# Tuning a helical minibinder against the copper chaperone PCu(A)C

We begin with a 94-residue minibinder that lays its second helix across the strands and loops of our target, the copper chaperone PCu(A)C from a Gammaproteobacteria bacterium. Every structure and outcome here is a model's prediction, and none is an experimental measurement.

Target sequence: MEFKSRRNHFLVSIISLLFFFSCSESGRDTPIEVIDAYLKKPLEGALSTAAYMSLKNISDNKIKIKGLTCNNLLAEFHQTVIKDSGMTSMNKLNLLTVEPKSEITLVPGKAHIMLMGKSMSNKTKGINCDLIIEDIDSFPPFKRAPVFFEIRD

Starting binder: MREELISIYIEKIQELIEEVEKAEDEEEEDSLLRQILYAQHHLVELGATDEEVEKFGTDVSFLTPDPNDDELEKARAALERKILRLIEKRMRRQ

The predicted pose of the binder on its target:
Amino acid sequence: MEFKSRRNHFLVSIISLLFFFSCSESGRDTPIEVIDAYLKKPLEGALSTAAYMSLKNISDNKIKIKGLTCNNLLAEFHQTVIKDSGMTSMNKLNLLTVEPKSEITLVPGKAHIMLMGKSMSNKTKGINCDLIIEDIDSFPPFKRAPVFFEIRD
Amino acid sequence: MREELISIYIEKIQELIEEVEKAEDEEEEDSLLRQILYAQHHLVELGATDEEVEKFGTDVSFLTPDPNDDELEKARAALERKILRLIEKRMRRQ
Repeated sequence: MEFKSRRNHFLVSIISLLFFFSCSESGRDTPIEVIDAYLKKPLEGALSTAAYMSLKNISDNKIKIKGLTCNNLLAEFHQTVIKDSGMTSMNKLNLLTVEPKSEITLVPGKAHIMLMGKSMSNKTKGINCDLIIEDIDSFPPFKRAPVFFEIRD
Repeated sequence: MREELISIYIEKIQELIEEVEKAEDEEEEDSLLRQILYAQHHLVELGATDEEVEKFGTDVSFLTPDPNDDELEKARAALERKILRLIEKRMRRQ
């Protein structure tokens, strides 16, 4: 009776320890390093502006950027295209792909971020967003990375 | 050419603001407001400054679009057509 009771207590302790290891492994770092994130100061009265950053994939896996979520703002990835007529056009990008150990750069006149919403007219130093990352070769496959876009002129 | 495009977008925003004020239903108003949002974004991408732009000054309440909102894409296409038309009109005057 005592021997069974002590063995059961020991097994419960081992199971608890294994749960801690499992939780620790699922909390690994994001595979994307965000570099030089900023937004352009909105024109007076505007509810839309542009934001930029570089995304470095520090992993050996191909990484997909599924989106960007910001409190009370809509964020979209866009690509600027200059047509033969000289007119600019913008296409929404539903996905960004970063090859293993590679970097992509979002800059004016190319791929960039469109930020939209009422809070554009009432910001202080910048905005906080979450980058939505998919790494299908990792567990969990969906990750969030915090990004702060500081305001620049 | 950049400065000419900036001028075109400013002119179009002014016209869109007047159209918003005269809109007869919510669907028309929302379409026009979305066009203003895209025009503002174009100005930022072109590097427009506050000195180059008249105050937009519109106090618009705007529903947050769904990421795959067909209404947002339709507004983008509508604005592009209006901008092309204005470019062509200015070219004929020269």

On helix 2, binder Leu37 rests against target Leu47 and Ser48. Binder His41 sits among target Ala50, Met90 and Met114 and hydrogen-bonds to target His112, while binder Glu45 bonds to target Tyr52. Helix 3 helps cover target Leu43, and helix 4 reaches target Met87 and Ser89.

## 1. Alanine 48 to tyrosine

Swap alanine 48 to tyrosine and we end up with a far weaker predicted binder. Binder Ala48, in a loop, only grazes target Leu43, and with tyrosine there is no reliable placement on the target. Perhaps the loop cannot accommodate the ring. We keep the starting design.

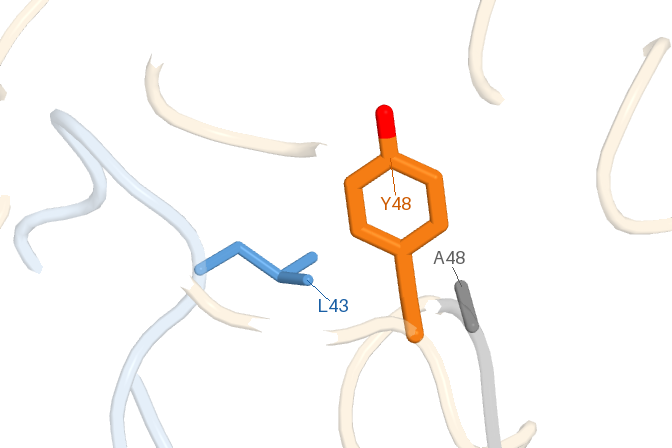
Binder alanine 48 to tyrosine beside target Leu43, with the old side chain gray, the new one orange and the target blue. These views use one predicted model apiece and draw its polar contacts as dashes; some don't hold up in repeat predictions, and the text doesn't count them.

## 2. Leucine 37 to methionine, histidine 42 to phenylalanine

The predicted outcome for leucine 37 to methionine with histidine 42 to phenylalanine, against the best design so far, is a large loss. Binder Leu37 normally meets target Leu47 and Ser48, and binder His42 meets target Met90. The variant's position is uncertain, so we cannot trace the damage to either swap. Both are dropped.

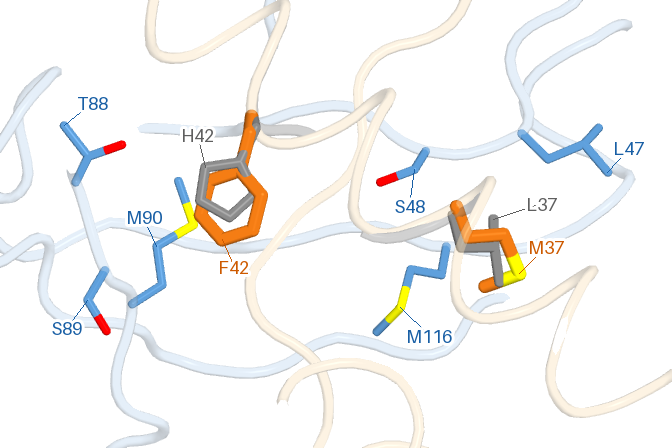
Binder leucine 37 to methionine and histidine 42 to phenylalanine, with target Leu47, Ser48 and Met90.

## 3. Tyrosine 38 to arginine, alanine 48 to serine

In the variant with tyrosine 38 to arginine and alanine 48 to serine, the binder's modelled hold is far weaker. Binder Tyr38 starts out against target Met114; after the swaps, no convincing complex emerges. A positive charge may suit that spot poorly, but position 48 has changed again too. We keep neither.

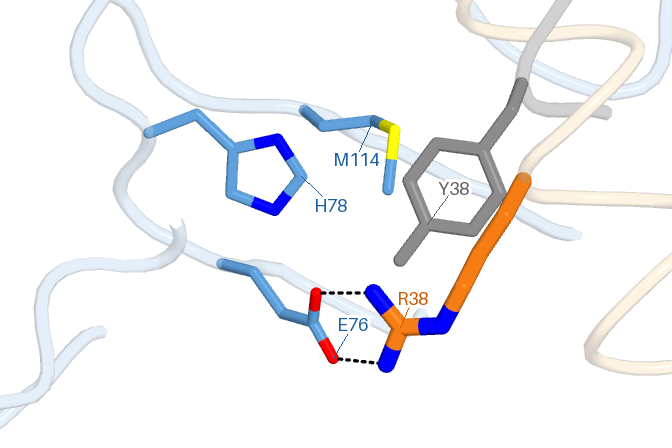
Binder tyrosine 38 to arginine, with target Glu76, His78 and Met114.

## 4. Tyrosine 9 to phenylalanine, threonine 64 to proline

Tyrosine 9 to phenylalanine with threonine 64 to proline is predicted to be favorable for binding. Either ring at binder position 9, in helix 1, just brushes target Thr88, and loop position 64 has no lasting partner before or after. Elsewhere, binder His42 picks up target Ser89, and binder Glu80 picks up target Met87. Proline might stiffen the loop, but the swapped residues' contacts do not explain the gain. Both swaps carry forward.

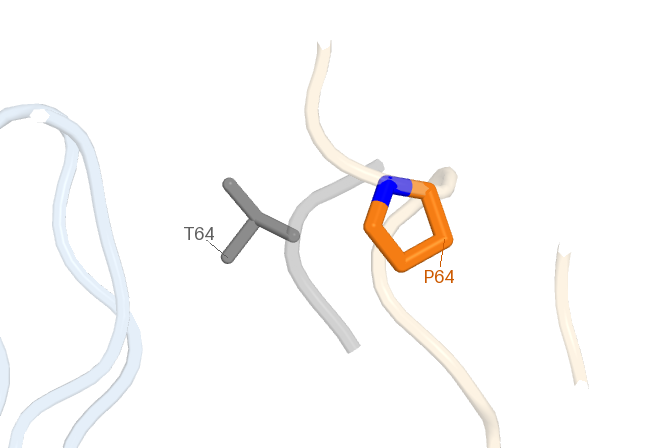
Binder threonine 64 to proline, with no target residue close enough to draw.

## 5. Tyrosine 38 to glutamate

With tyrosine 38 to glutamate, engagement with the target is predicted to intensify greatly. In the best design so far, binder Tyr38 hydrogen-bonds to target Glu76 and leans on target His78 and Met114. Glutamate instead lies against target Met90 and Met114, and the binder shifts.

Binder Arg34 now forms a salt bridge with target Glu76 and a hydrogen bond with target His78, although binder Val44 and Glu45 give up some contacts. Removing the ring plausibly lets the helix reseat, bringing opposite charges together. We keep this swap.

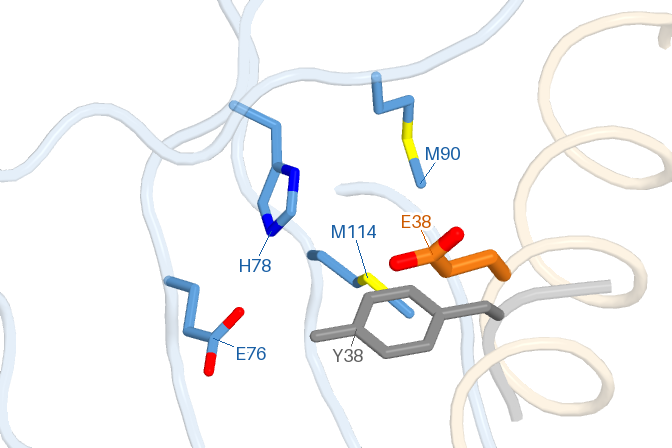
Binder tyrosine 38 to glutamate, with target Glu76, His78, Met90 and Met114.

## 6. Glutamate 45 to glutamine

Swap glutamate 45 to glutamine and the variant is expected to bind much like the best design so far. The binder side chain stays against target His112 but loses its hydrogen bond to target Tyr52. Neither that bond nor the negative charge seems essential here. Binder Glu45 stays.

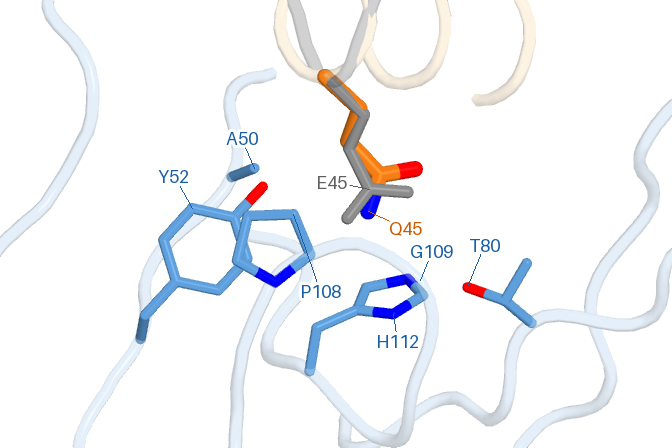
Binder glutamate 45 to glutamine, with target Tyr52 and His112.

## 7. Leucine 37 to isoleucine, valine 44 to glutamine

The computed outcome for leucine 37 to isoleucine with valine 44 to glutamine is a loss. Binder Ile37 retains target Met116 but lets go of target Leu47 and Ser48, and binder Arg34 loses target Glu76 and His78. Meanwhile, binder Gln44 adds hydrogen bonds to target Lys40, Lys41, Thr49 and Ala50.

Notice that extra hydrogen bonds need not pay off, because a polar group must shed water to make them. Isoleucine's branch near the backbone may also fit poorly. We cannot separate these effects, and both swaps are dropped.

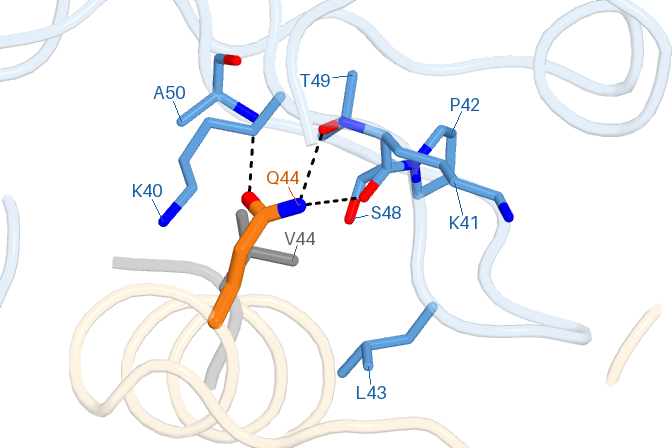
Binder valine 44 to glutamine, with target Lys40, Lys41, Thr49 and Ala50.

## 8. Phenylalanine 62 to glycine, methionine 91 to lysine

In the variant with phenylalanine 62 to glycine and methionine 91 to lysine, the predicted hold is about unchanged. Binder loop position 62 loses its packing and backbone hydrogen bond with target Gly45. On helix 4, binder Lys91 gives up target Asn72 but still meets target Leu73 and Leu74, probably because its hydrocarbon stem can stand in for methionine. Neither swap is adopted.

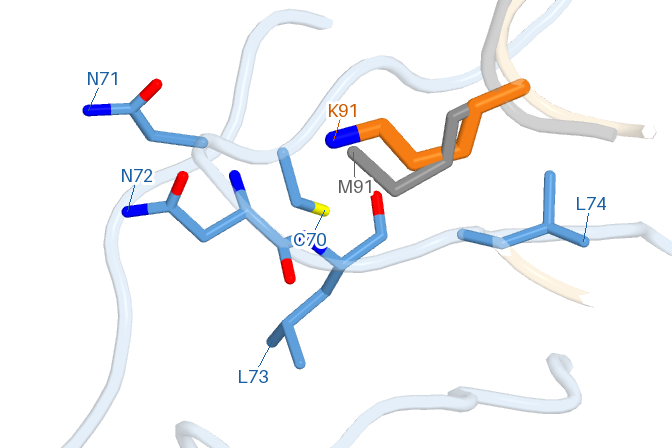
Binder methionine 91 to lysine, with target Asn72, Leu73 and Leu74.

## 9. Isoleucine 87 to lysine

Isoleucine 87 to lysine is predicted to be strongly unfavorable for binding. Binder Ile87, on helix 4, now sits against target Met116 and Gly117. Lysine trades that for a hydrogen bond to the backbone of target Cys70, and other contacts rearrange, with binder Glu38 leaving target Met90. This patch appears to want a nonpolar partner, so isoleucine stays.

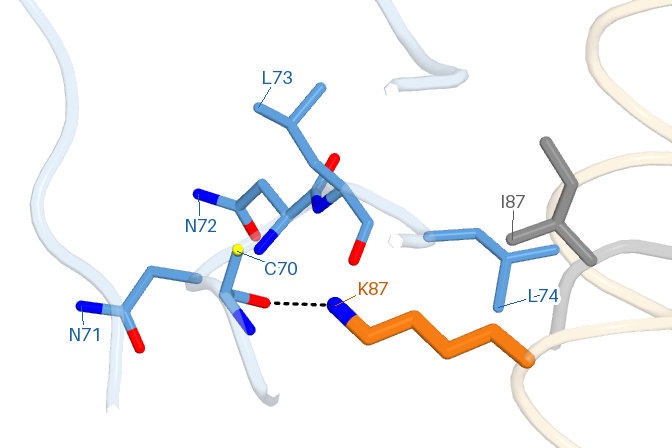
Binder isoleucine 87 to lysine, with target Cys70, Asn72 and Leu74.

## 10. Glutamate 45 to proline, arginine 90 to tyrosine

With glutamate 45 to proline and arginine 90 to tyrosine, modelled engagement fades sharply. Beforehand, binder Glu45 meets target Tyr52 and His112, while binder Arg90, on helix 4, lies on target Leu74 and pairs with target Glu76. Afterward, the binder cannot be placed reliably. Proline lacks the backbone hydrogen that helices rely on, making it a suspect, though it is not tested alone. We discard both.

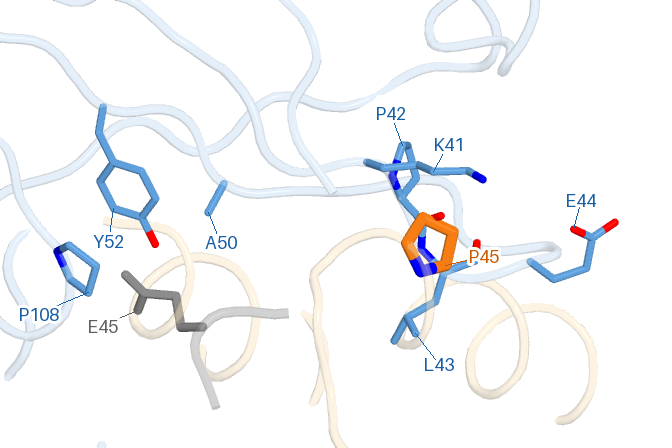
Binder glutamate 45 to proline, with target Ala50, Tyr52 and Pro108.

## 11. Threonine 58 to valine

Swap threonine 58 to valine and predicted binding ends up about the same. These similarly shaped side chains sit in a binder loop, and neither touches the target consistently. We keep threonine.

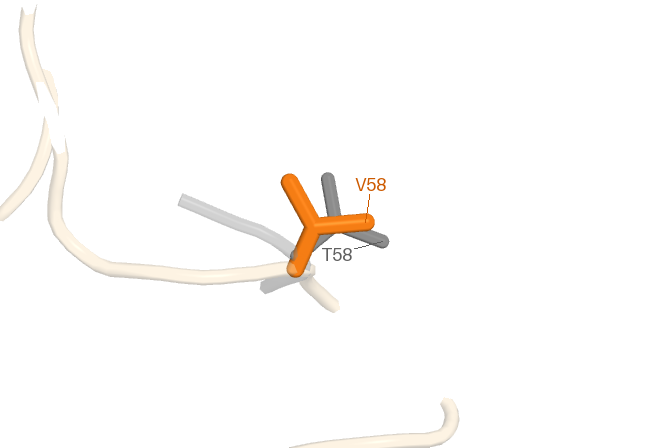
Binder threonine 58 to valine, with no target residue close enough to draw.

## 12. Aspartate 50 to tyrosine, phenylalanine 62 to glutamine

The predicted outcome for aspartate 50 to tyrosine with phenylalanine 62 to glutamine is a large loss. Binder Asp50, on helix 3, ordinarily bonds to the backbone of target Glu44, and binder Phe62 meets target Gly45. The variant yields no trustworthy arrangement. Since variant 8 tolerates glycine at position 62, the bulky tyrosine may be responsible, but glutamine is not cleared. Neither is kept.

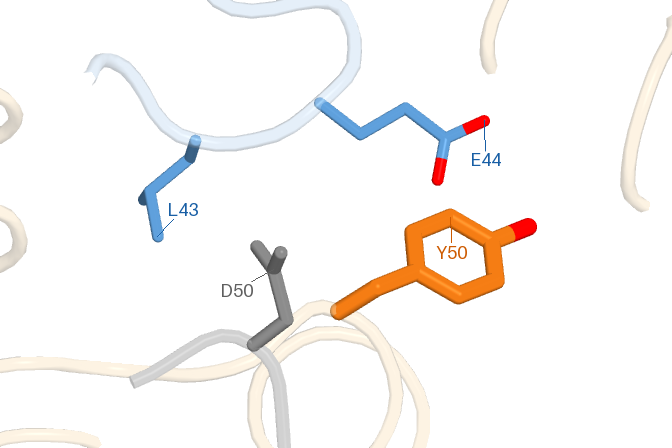
Binder aspartate 50 to tyrosine, with target Leu43 and Glu44.

## 13. Histidines 41 and 42 to phenylalanine

In the variant with histidine 41 to phenylalanine and histidine 42 to phenylalanine, the computed hold is stronger. Binder Phe41 gives up histidine's hydrogen bonds to target Thr49 and His112, yet nestles against both, along with target Ala50, Met90 and Met114. Binder Phe42 keeps the same neighbors, target Thr88, Ser89 and Met90.

Nonpolar rings may suit this methionine-rich surface because they cost less to bury. Binder Phe42 also appears in the far weaker predicted variant 2, so its companion swap or the surrounding design seems to matter. Both swaps carry forward, with neither credited alone.

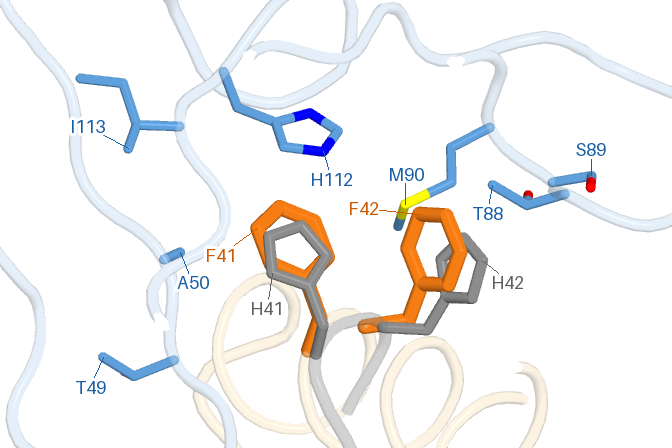
Binder histidines 41 and 42 to phenylalanine, with target Thr49, Ser89, Met90 and His112.

## 14. Alanine 78 to serine, methionine 91 to lysine

Alanine 78 to serine with methionine 91 to lysine is predicted to be neutral for binding. Binder position 78, on helix 4, has no steady partner either way. Binder Lys91 again keeps target Leu73 and Leu74 while losing target Asn72, suggesting a tolerant position. We adopt neither.

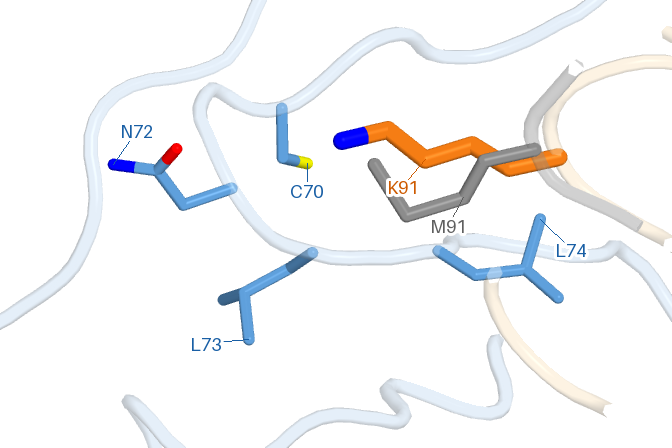
Binder methionine 91 to lysine, with target Cys70, Asn72, Leu73 and Leu74.

## 15. Aspartate 50 to lysine, arginine 90 to methionine

With aspartate 50 to lysine and arginine 90 to methionine, engagement is expected to remain steady. Binder Lys50 forms a salt bridge with target Glu44, replacing a hydrogen bond to its backbone and a close approach of negative charges. Binder Met90 keeps target Leu74 and avoids arginine's likely repulsion from target Lys92, but forfeits the salt bridge to target Glu76. These effects may cancel, or each may be small. Neither swap is adopted.

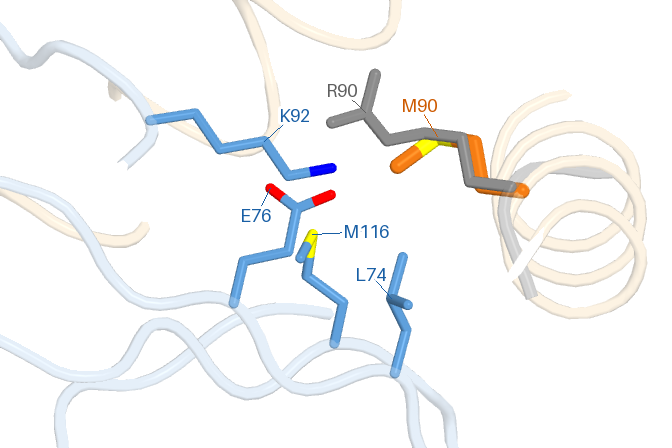
Binder arginine 90 to methionine, with target Leu74, Glu76 and Lys92.

## What this target wants

The best design overall is variant 13, predicted to bind far better than the start. It carries tyrosine 9 to phenylalanine, tyrosine 38 to glutamate, histidines 41 and 42 to phenylalanine, and threonine 64 to proline.

Final binder: MREELISIFIEKIQELIEEVEKAEDEEEEDSLLRQILEAQFFLVELGATDEEVEKFGTDVSFLPPDPNDDELEKARAALERKILRLIEKRMRRQ

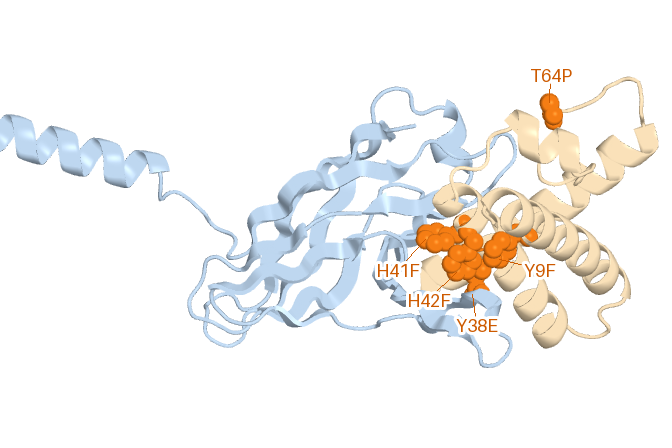
The final complex, with the target pale blue, the binder pale orange and side chains that differ from the start as orange spheres.

The predictions favor a largely nonpolar interface built on helix 2. Binder Phe41 and Phe42 cover the surface around target Met90, binder Leu37 meets target Leu47 and Met116, and binder Val44 meets target Lys40 and Leu43. At binder position 38, glutamate is strongly preferred to tyrosine. Helix 4 adds support, with a nonpolar side chain favored at position 87, against target Leu74 and Met116.

The predictions leave room for glutamine at binder position 45, lysine at 91, and lysine at 50 together with methionine at 90. They argue most directly against lysine at 87 and tyrosine at 48. From paired swaps, and so less certainly, they also discourage proline at 45, arginine at 38, tyrosine at 50, and replacing binder Leu37 or Val44.